Side-chain replacements in a nanobody designed against a bacterial peptidyl-prolyl isomerase

The target is a bacterial peptidyl-prolyl cis-trans isomerase, an enzyme that interconverts the two forms of the peptide bond preceding proline. The site considered here includes aromatic residues (Y33, F43, F53, W66, Y89, F106), charged residues (D44, R49, E51) and loop segments spanning A59 to I63 and R92 to I98. All structures and binding effects described here are computed, and none is measured.

Target sequence: MPAITTDSGLKYEDLTEGAGDEATKGANVVVHYTGWLTDGQKFDSSKDRNEPFSFPLGAGHVIRGWDEGVQGMKVGGVRKLTIPPELGYGVRGAGGVIPPNATLVFEVELLGI

Starting nanobody sequence: EVQLLESGGGLVQPGGSLRLSCAASGRSISTYTVGWFRQAPGKGREFVATIGLSGSNTYYGDSVKGRFTISRDNSKNTAYLQMNSLRAEDTAVYYCAASKHVIAISFSESNVHYWGQGTQVTVSS

Modelled complex:
């Protein structure tokens, strides 16, 4: 399953293709995720908290790389997202968690819709 | 890990303004997406506003858009809700909320990790 780079600069790779329903704009999706910086430093994981994360897809409730990158996933799937700064936290970063101009790497598991 | 303490509530006339503060302790607020919820008597908790880690991403509930402004000052470890043009239907207990989900710019009640104890806002002539 080769990595794809979209017109926005988002890269994604399906590590596992799901067999369930497809996540589309407007769906309330439930995921597990882990996020890293490009040097391998983990900055967040819902799995470490044993607490799935839910959000309305495509509604601007998450960083833009997620609103684009989660669309098209099927339930049971795992997708790797490589998110350039423009689709994440940009030149400002996020207060000691995300440095300026950071590319973010996520593995996202779609648990349900 | 983080404790949230609201202040600035009180009694105000319709058309008035209040500024709520949410002071954080235990950890820096800079690592959390922060929001405000409110609960009127006999009703469920309603989303009011959120502000992302950088301070530039804000999201407002439809009932308050244009009247309320959320802000944050990470150097003071505090978030604020400026409430203008207050109406009787804004009467509620206002809760500060924080979420650990770094990618969240906005969040629902189910994604809240830390709640404040609430501050009463009463809009009455």
């Amino acid at each position: 399953m080769p990595a794809i780079t979209t017109d926005s600069g988002l890269k994604y790779e399906d590590l596992t293709e799901g067999a369930g329903d497809e996540a589309t704009k407007g769906a309330n999706v439930v995921v597990h995720y882990t996020g890293w910086l490009t040097d391998g430093q983990k900055f967040d994981s819902s799995k470490d908290r044993n607490e799935p994360f839910s959000f309305p897809l495509g509604a601007g409730h998450v960083i833009r790389g997620w609103d684009e990158g989660v669309q098209g996933m099927k339930v049971g799937g795992v997708r790797k997202l490589t998110i350039p700064p423009e689709l994440g936290y940009g030149v400002r970063g996020a207060g000691g968690v995300i440095p300026p101009n950071a590319t973010l790497v996520f593995e996202v598991e779609l648990l349900g819709i | 890990e983080v404790q949230l303490l609201e202040s600035g509530g009180g009694l105000v006339q319709p058309g008035g303004s209040l500024r709520l503060s949410c002071a954080a302790s235990g950890r820096s607020i800079s690592t959390y997406t922060v929001g405000w919820f409110r609960q009127a008597p006999g009703k469920g908790r309603e989303f009011v506003a959120t502000i992302g880690l950088s301070g530039s991403n804000t999201y407002y509930g439809d009932s308050v858009k244009g009247r309320f402004t959320i802000s944050r000052d990470n150097s003071k470890n505090t978030a604020y809700l400026q409430m203008n043009s207050l109406r009787a239907e804004d009467t509620a207990v206002y809760y500060c909320a924080a979420s650990k989900h770094v990618i969240a710019i906005s969040f629902s009640e189910s994604n809240v990790h830390y709640w404040g104890q609430g501050t009463q806002v009463t809009v009455s002539s």

Residues are numbered sequentially along each chain, without an antibody numbering scheme. Each trial modifies the template, meaning the best design so far, and its replacements are carried forward only if the modelled interface improves.

Trial 1. G55P/N111Q alters CDR2 and CDR3 of the starting nanobody, which has no reliably predicted position on the target and so no contacts to assign. The modelled interface improves, and this variant becomes the template. P55 rests against target R92, while Q111 lies on target F53 and hydrogen-bonds to the backbone of target S54. Proline may stiffen CDR2 and glutamine offers extra reach, but their contributions cannot be separated.

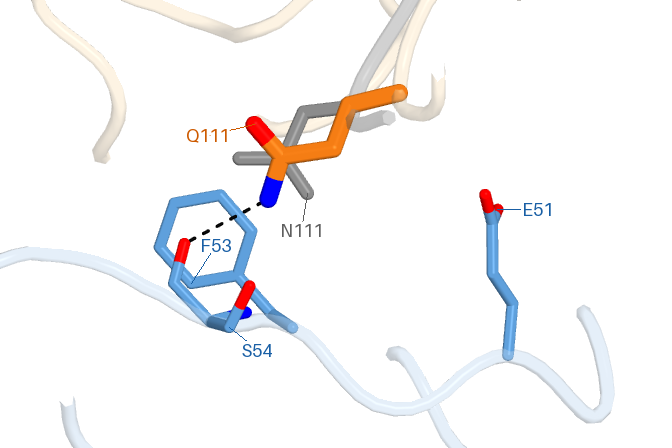
N111Q near target E51, F53 and S54, with the old side chain in gray, the new one in orange and target residues in blue. These views use one predicted model apiece and draw its polar contacts as dashes; the text goes by what most predictions agree on, which may be fewer bonds.

Trial 2. V102L/I105V/S106Y changes CDR3. Binder V102 touches target F43, D44, V97 and I98, and its backbone hydrogen-bonds to D44 and Y89. Binder I105 and S106 pair with the backbone of target H61 and lie against that residue, with I105 also meeting V62. Again the modelled interface improves, and all three replacements are kept. The hydrogen bonds persist, L102 packs only against D44, and binder L53 shifts from target V97 to Y89. These contacts do not readily explain the gain.

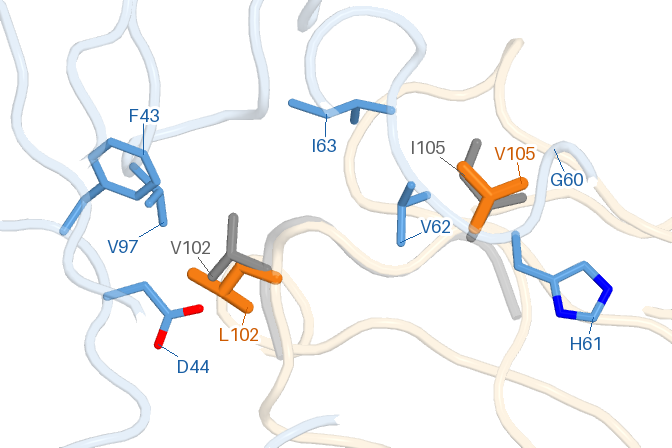
V102L/I105V beside target F43, D44, H61 and V62.

Trial 3. V105Q/Q111T replaces the CDR3 valine on target H61 and V62 and the glutamine on target F53 and S54. The modelled interface deteriorates sharply. No dependable binding arrangement is predicted. Glutamine may be too polar beside V62, or threonine too short to reach the target's S54 backbone.

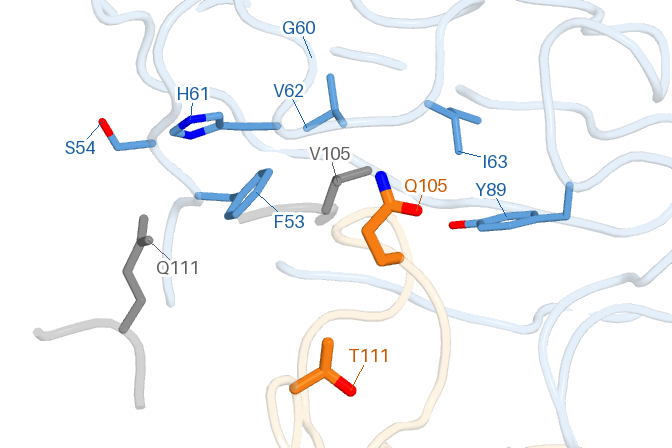
V105Q/Q111T with target F53, S54, H61 and V62.

Trial 4. H101L/A104W/V105N acts on CDR3, where H101 hydrogen-bonds to target Y33 and R49, H101 and A104 touch target F53, and V105 meets target H61 and V62. A large deterioration of the modelled interface follows, and the nanobody cannot be placed reliably. Leucine cannot make histidine's side-chain hydrogen bonds, and tryptophan may not fit where alanine sits, although neither effect is isolated.

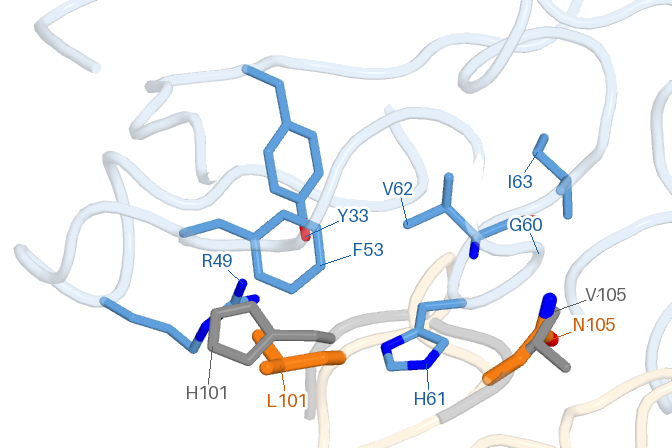
H101L/V105N near target Y33, R49, H61 and V62.

Trial 5. L53Y/H101W enlarges a CDR2 leucine lying on target Y89 and A94, along with the histidine bonded to target Y33 and R49. The modelled interface deteriorates. Binder Y53 keeps the leucine's partners, and W101 spreads across target Y33, S46, R49, E51 and F53 but loses the hydrogen bonds. The backbone of binder L102 also releases target D44. Broader packing apparently fails to compensate for these polar interactions.

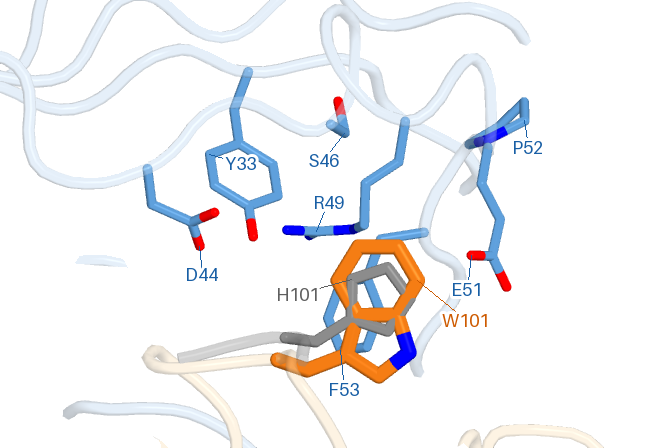
H101W among target Y33, S46, R49, E51 and F53.

Trial 6. In Y59V/A104V/Y106P, the outgoing CDR2 residue Y59 packs against and hydrogen-bonds to target H61, A104 touches target F53, and Y106 pairs with the H61 backbone. Here the modelled interface deteriorates greatly, leaving the nanobody's position uncertain. Proline lacks a backbone NH and valine lacks tyrosine's hydroxyl, so the hold on H61 may suffer in both places.

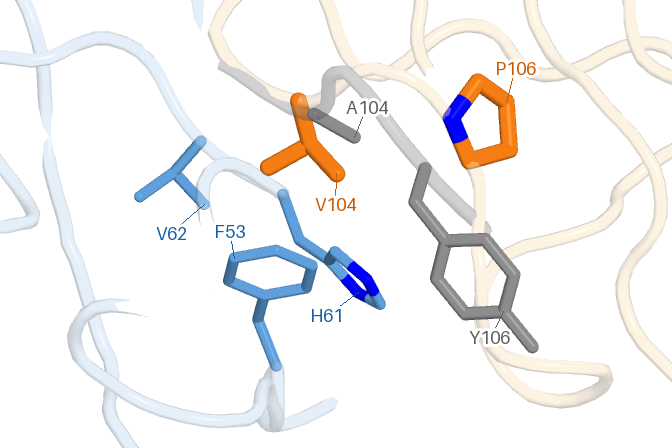
A104V/Y106P beside target F53, H61 and V62.

Trial 7. K100R/L102V/V105I replaces the CDR3 lysine lying against target R49 and restores the starting residues at binder position 102, by target D44, and position 105, by target H61 and V62. The modelled interface deteriorates. Existing contacts at these positions survive, V102 adds target F43, and binder L53 moves from target Y89 back to V97. The result hints that L102 or V105 contributes to the gain in trial 2, though the arginine confounds the comparison.

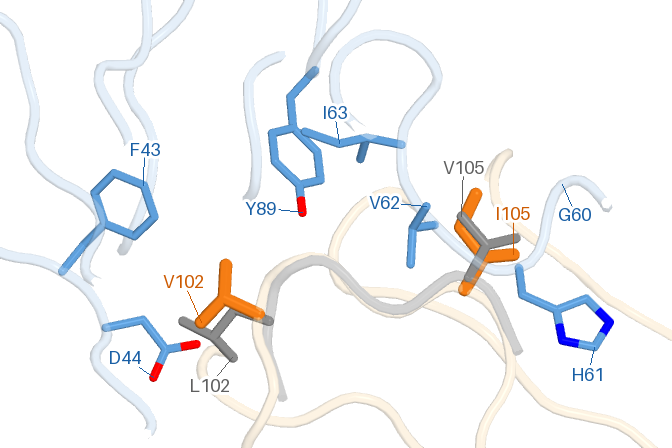
L102V/V105I near target F43, D44, H61 and V62.

Trial 8. N57R/H101Y/H113Y replaces a CDR2 asparagine grazing target I63, G88 and Y89, and two CDR3 histidines, H101 bonded to target Y33 and R49 and H113 to target E51. The modelled interface deteriorates markedly. Y101 packs against target R49 and F53 without hydrogen bonding, Y113 loses E51, and R57 makes only glancing contacts. The larger tyrosines probably cannot reproduce the histidines' bonding geometry.

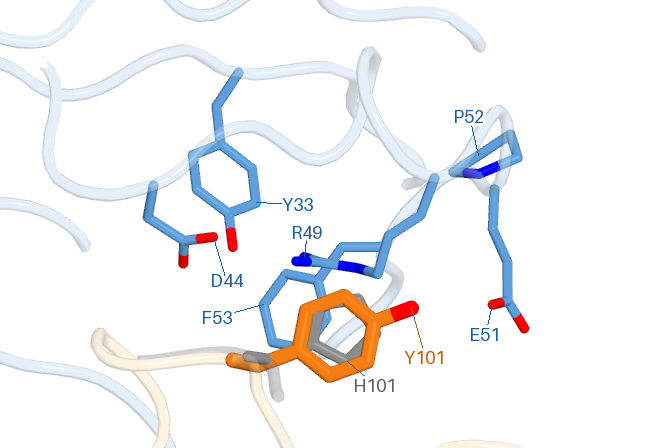
H101Y near target Y33, R49, E51 and F53.

Trial 9. N57L/S99I replaces the same lightly engaged asparagine and a CDR3 serine with no persistent target contact. The modelled interface improves substantially, giving a new template. L57 settles against target Y89, whereas I99 only brushes target F53. New hydrogen bonds join the binder's K100 backbone to target R49 and binder H101 to target E51. Leucine plausibly suits the aromatic surface of Y89, while isoleucine may help position CDR3.

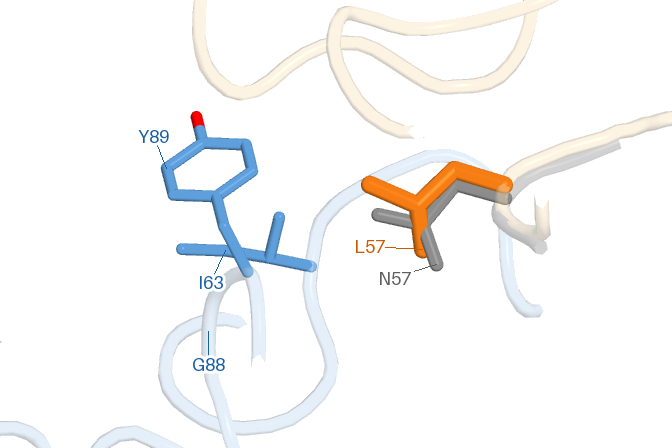
N57L beside target I63, G88 and Y89.

Trial 10. H101F/I103Y/A104R involves the hydrogen-bonding histidine, the alanine on target F53, and the isoleucine between them. Binder I103 sits among target Y33, F53, I63, W66 and F106 and pairs with the I63 backbone. The modelled interface deteriorates severely, with no trustworthy placement remaining. Lost hydrogen bonds, crowding of the hydrophobic pocket and a charge beside F53 could each contribute.

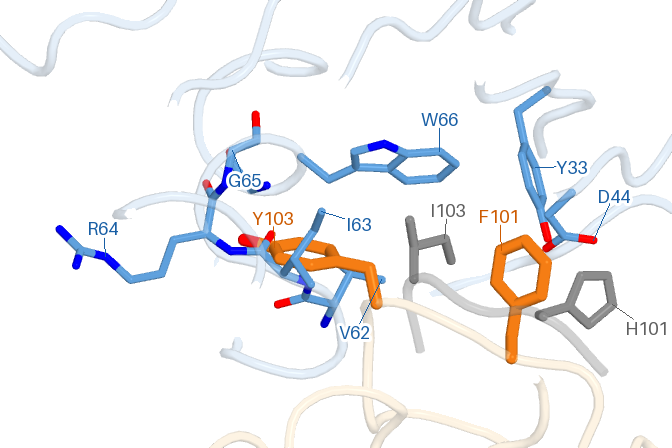
H101F/I103Y laid onto the template's pose, near target Y33, D44, I63 and W66.

Trial 11. S54R/L57V/V105Y changes a CDR2 serine that skims target Y89 and G93, the leucine on Y89, and the valine on target H61 and V62. The result is a large deterioration of the modelled interface. R54 reaches target G88 and Y89, and Y105 adds target I63, but V57 loses steady contact. The hydrogen bonds from binder Y59 to target H61 and binder H101 to target E51 also disappear. Valine may be too short at 57, and the bulkier replacements may displace their neighbours.

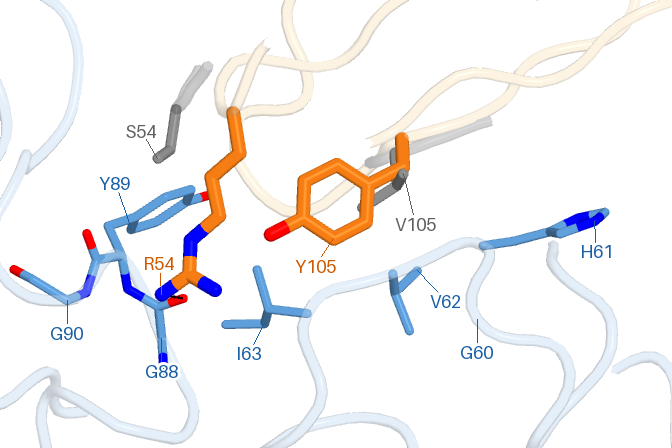
S54R/V105Y with target H61, V62, I63, G88 and Y89.

Trial 12. S56D/K100R replaces a CDR2 serine that has no lasting target contact and the lysine that lies against target R49 and bonds to it through its backbone. The modelled interface is essentially unchanged, so the template stands. R100 retains both interactions and D56 only grazes target R92, suggesting that either long, basic side chain can serve at 100.

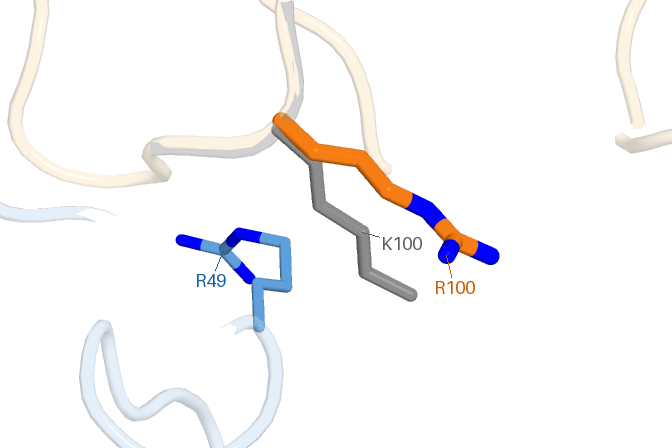
K100R beside target R49.

Trial 13. Y59H/L102N replaces the tyrosine on target H61 and the leucine that now packs against target F43 and D44. The modelled interface deteriorates steeply. H59 loses the hydrogen bond and scarcely reaches H61. N102 keeps the backbone bonds to target D44 and Y89 but trades packing on F43 for a hydrogen bond to its backbone. Shortening residue 59 or making residue 102 polar could account for the loss.

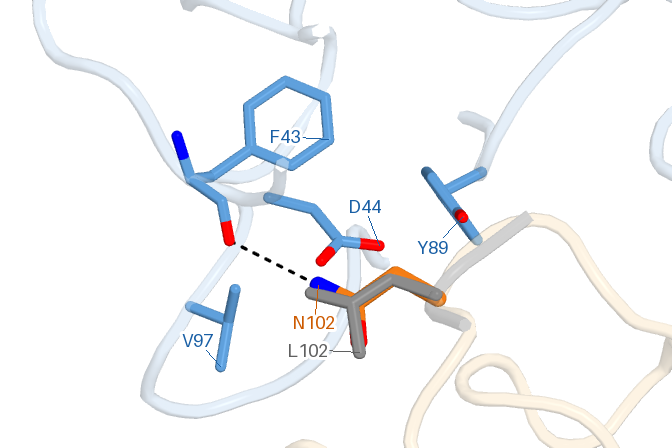
L102N near target F43, D44 and Y89.

Trial 14. S54F/I103L/Y106D alters the serine near target Y89 and G93, the isoleucine in the pocket, and the tyrosine on target H61. The modelled interface deteriorates greatly, and no convincing complex emerges. The pocket may be sensitive to side-chain branching, but the added bulk at 54 or the new charge at 106 could equally be responsible.

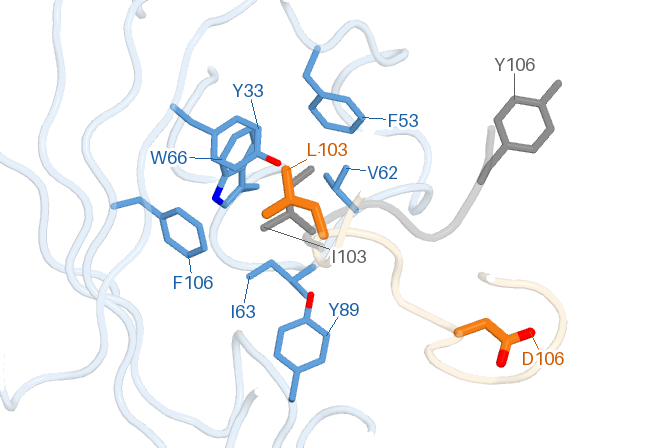
I103L/Y106D with target Y33, F53, V62, I63 and W66.

Trial 15. T31I/I103Y combines a change to a CDR1 threonine, in slight contact with target V97, with another change to the pocket isoleucine. A severe deterioration of the modelled interface results, and the nanobody's placement becomes unreliable. Because T31 is peripheral and trial 10 also contains I103Y, the likelier cause is a tyrosine too large or polar for the pocket.

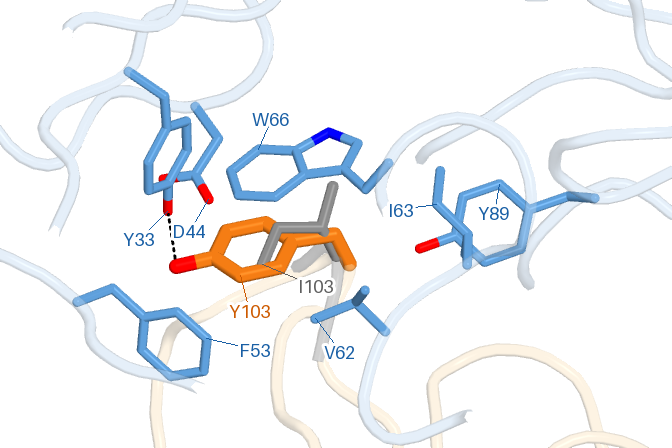
I103Y among target Y33, F53, I63 and W66.

Trial 16. L102Y/V105N replaces the leucine on target F43 and D44 and the valine on target H61 and V62. The modelled interface deteriorates markedly. Yet Y102 extends to target V97 and I98, and N105 adds hydrogen bonds to the target backbone at G60 and V62. The contacts do not explain the loss, though burying an amide carries a cost in shed water.

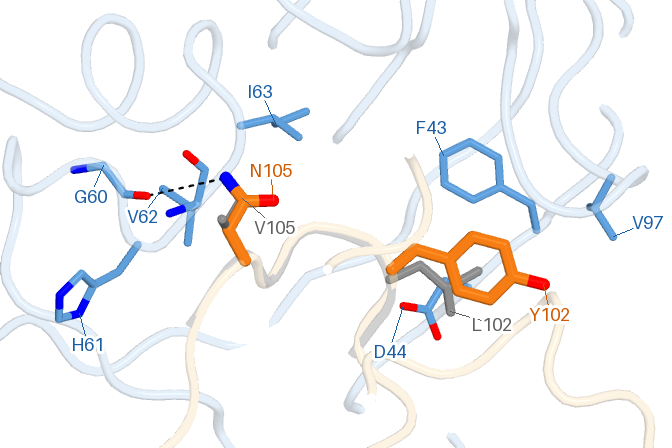
L102Y/V105N near target F43, D44, G60, V62 and V97.

Trial 17. L53M/L102Y replaces the leucine on target Y89 and A94 together with the leucine on target F43 and D44. The modelled interface deteriorates. M53 keeps A94 but leaves Y89, while Y102 adds target I98. The loss is smaller than in trial 16, which shares L102Y, suggesting that V105N is more costly than L53M in this setting.

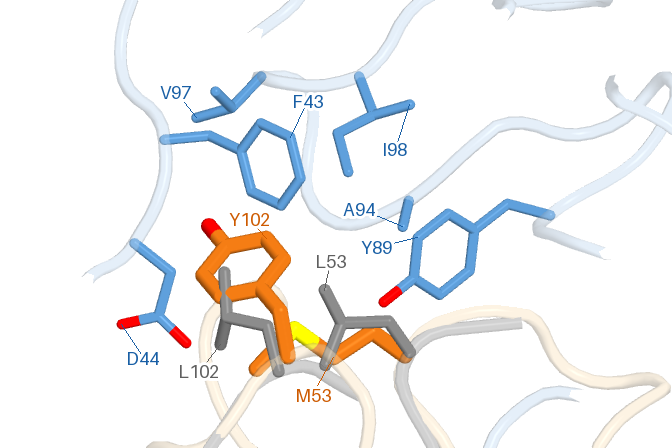
L53M/L102Y with target F43, D44, Y89, A94 and I98.

Trial 18. L102N/V105L again changes the residues facing target F43 and D44 and target H61 and V62. This time the modelled interface deteriorates sharply. N102 behaves as in trial 13, L105 adds target I63, and binder L53 loses target Y89. Two large losses sharing L102N suggest that a nonpolar side chain better suits the surface by F43, although it is never changed alone.

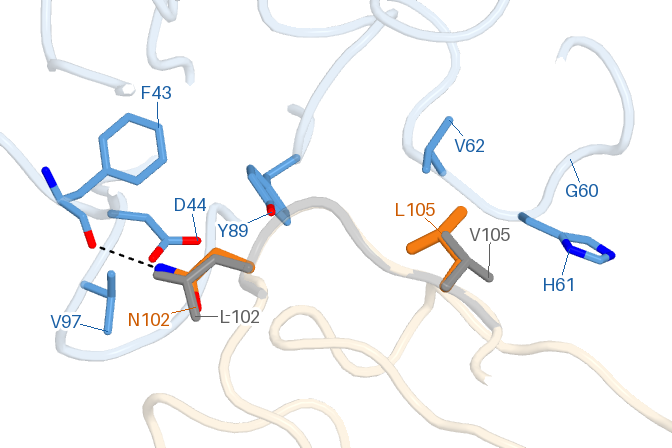
L102N/V105L beside target F43, D44, H61 and V62.

Trial 19. T33V/K100R replaces a CDR1 threonine without steady target contact and the lysine against target R49. The modelled interface improves, and both replacements are kept. V33 makes no steady contact either, and binder I103 no longer packs against target Y33. R100 still lies against R49, now without the backbone hydrogen bond and with the like charges close together. The contacts do not explain the gain, but the neutral result with K100R in trial 12 hints at an indirect effect of V33.

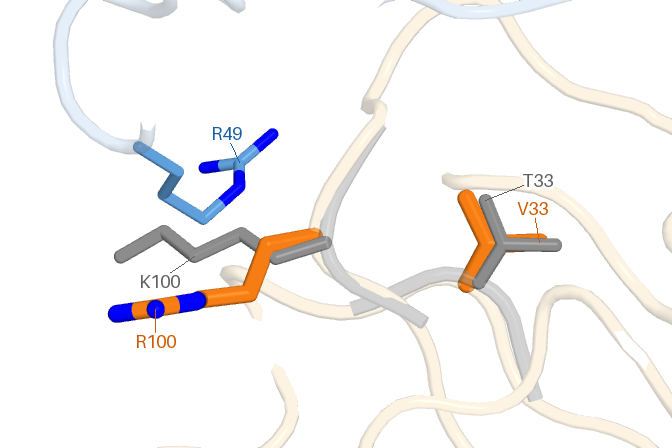
T33V/K100R, with target R49 shown.

The design from trial 19 is the best overall, with a confidently predicted interface that is greatly improved over the start. It carries T33V/G55P/N57L/S99I/K100R/V102L/I105V/S106Y/N111Q.

Final nanobody sequence: EVQLLESGGGLVQPGGSLRLSCAASGRSISTYVVGWFRQAPGKGREFVATIGLSPSLTYYGDSVKGRFTISRDNSKNTAYLQMNSLRAEDTAVYYCAAIRHLIAVYFSESQVHYWGQGTQVTVSS

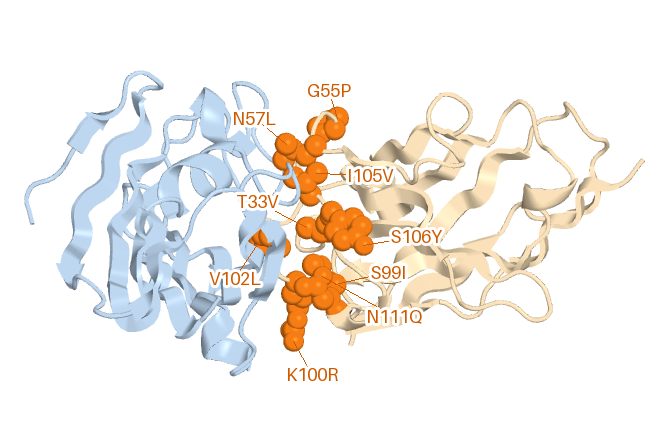
The final complex, with the target in pale blue, the nanobody in pale orange and side chains that differ from the start as orange spheres.

The predictions favor a binder whose CDR3 places isoleucine at 103 in the target pocket formed by F53, I63, W66 and F106, with a small alanine at 104. Histidine is preferred at 101 for hydrogen bonds to target Y33, R49 and E51, and leucine at 102, where the backbone bonds to target D44 and Y89. A compact valine at 105 and tyrosine at 106 pair through their backbones with target H61. At the edges, binder H113 and Q111 supply hydrogen bonds to target E51 and S54, and a long basic residue at 100 lies along target R49. In CDR2, the predictions favor leucines at 53 and 57 against target Y89, and tyrosine at 59 against target H61.

The predictions disfavor aromatic or aliphatic substitutes for binder H101, tyrosine at 103, larger residues at 104, asparagine or tyrosine at 102, polar or larger residues at 105, and proline or aspartate at 106. Every trial combines replacements, so these preferences are inferred, but several variants gain contacts and still fare worse. Close fit and intact hydrogen bonds appear to matter more to predicted binding than added bulk.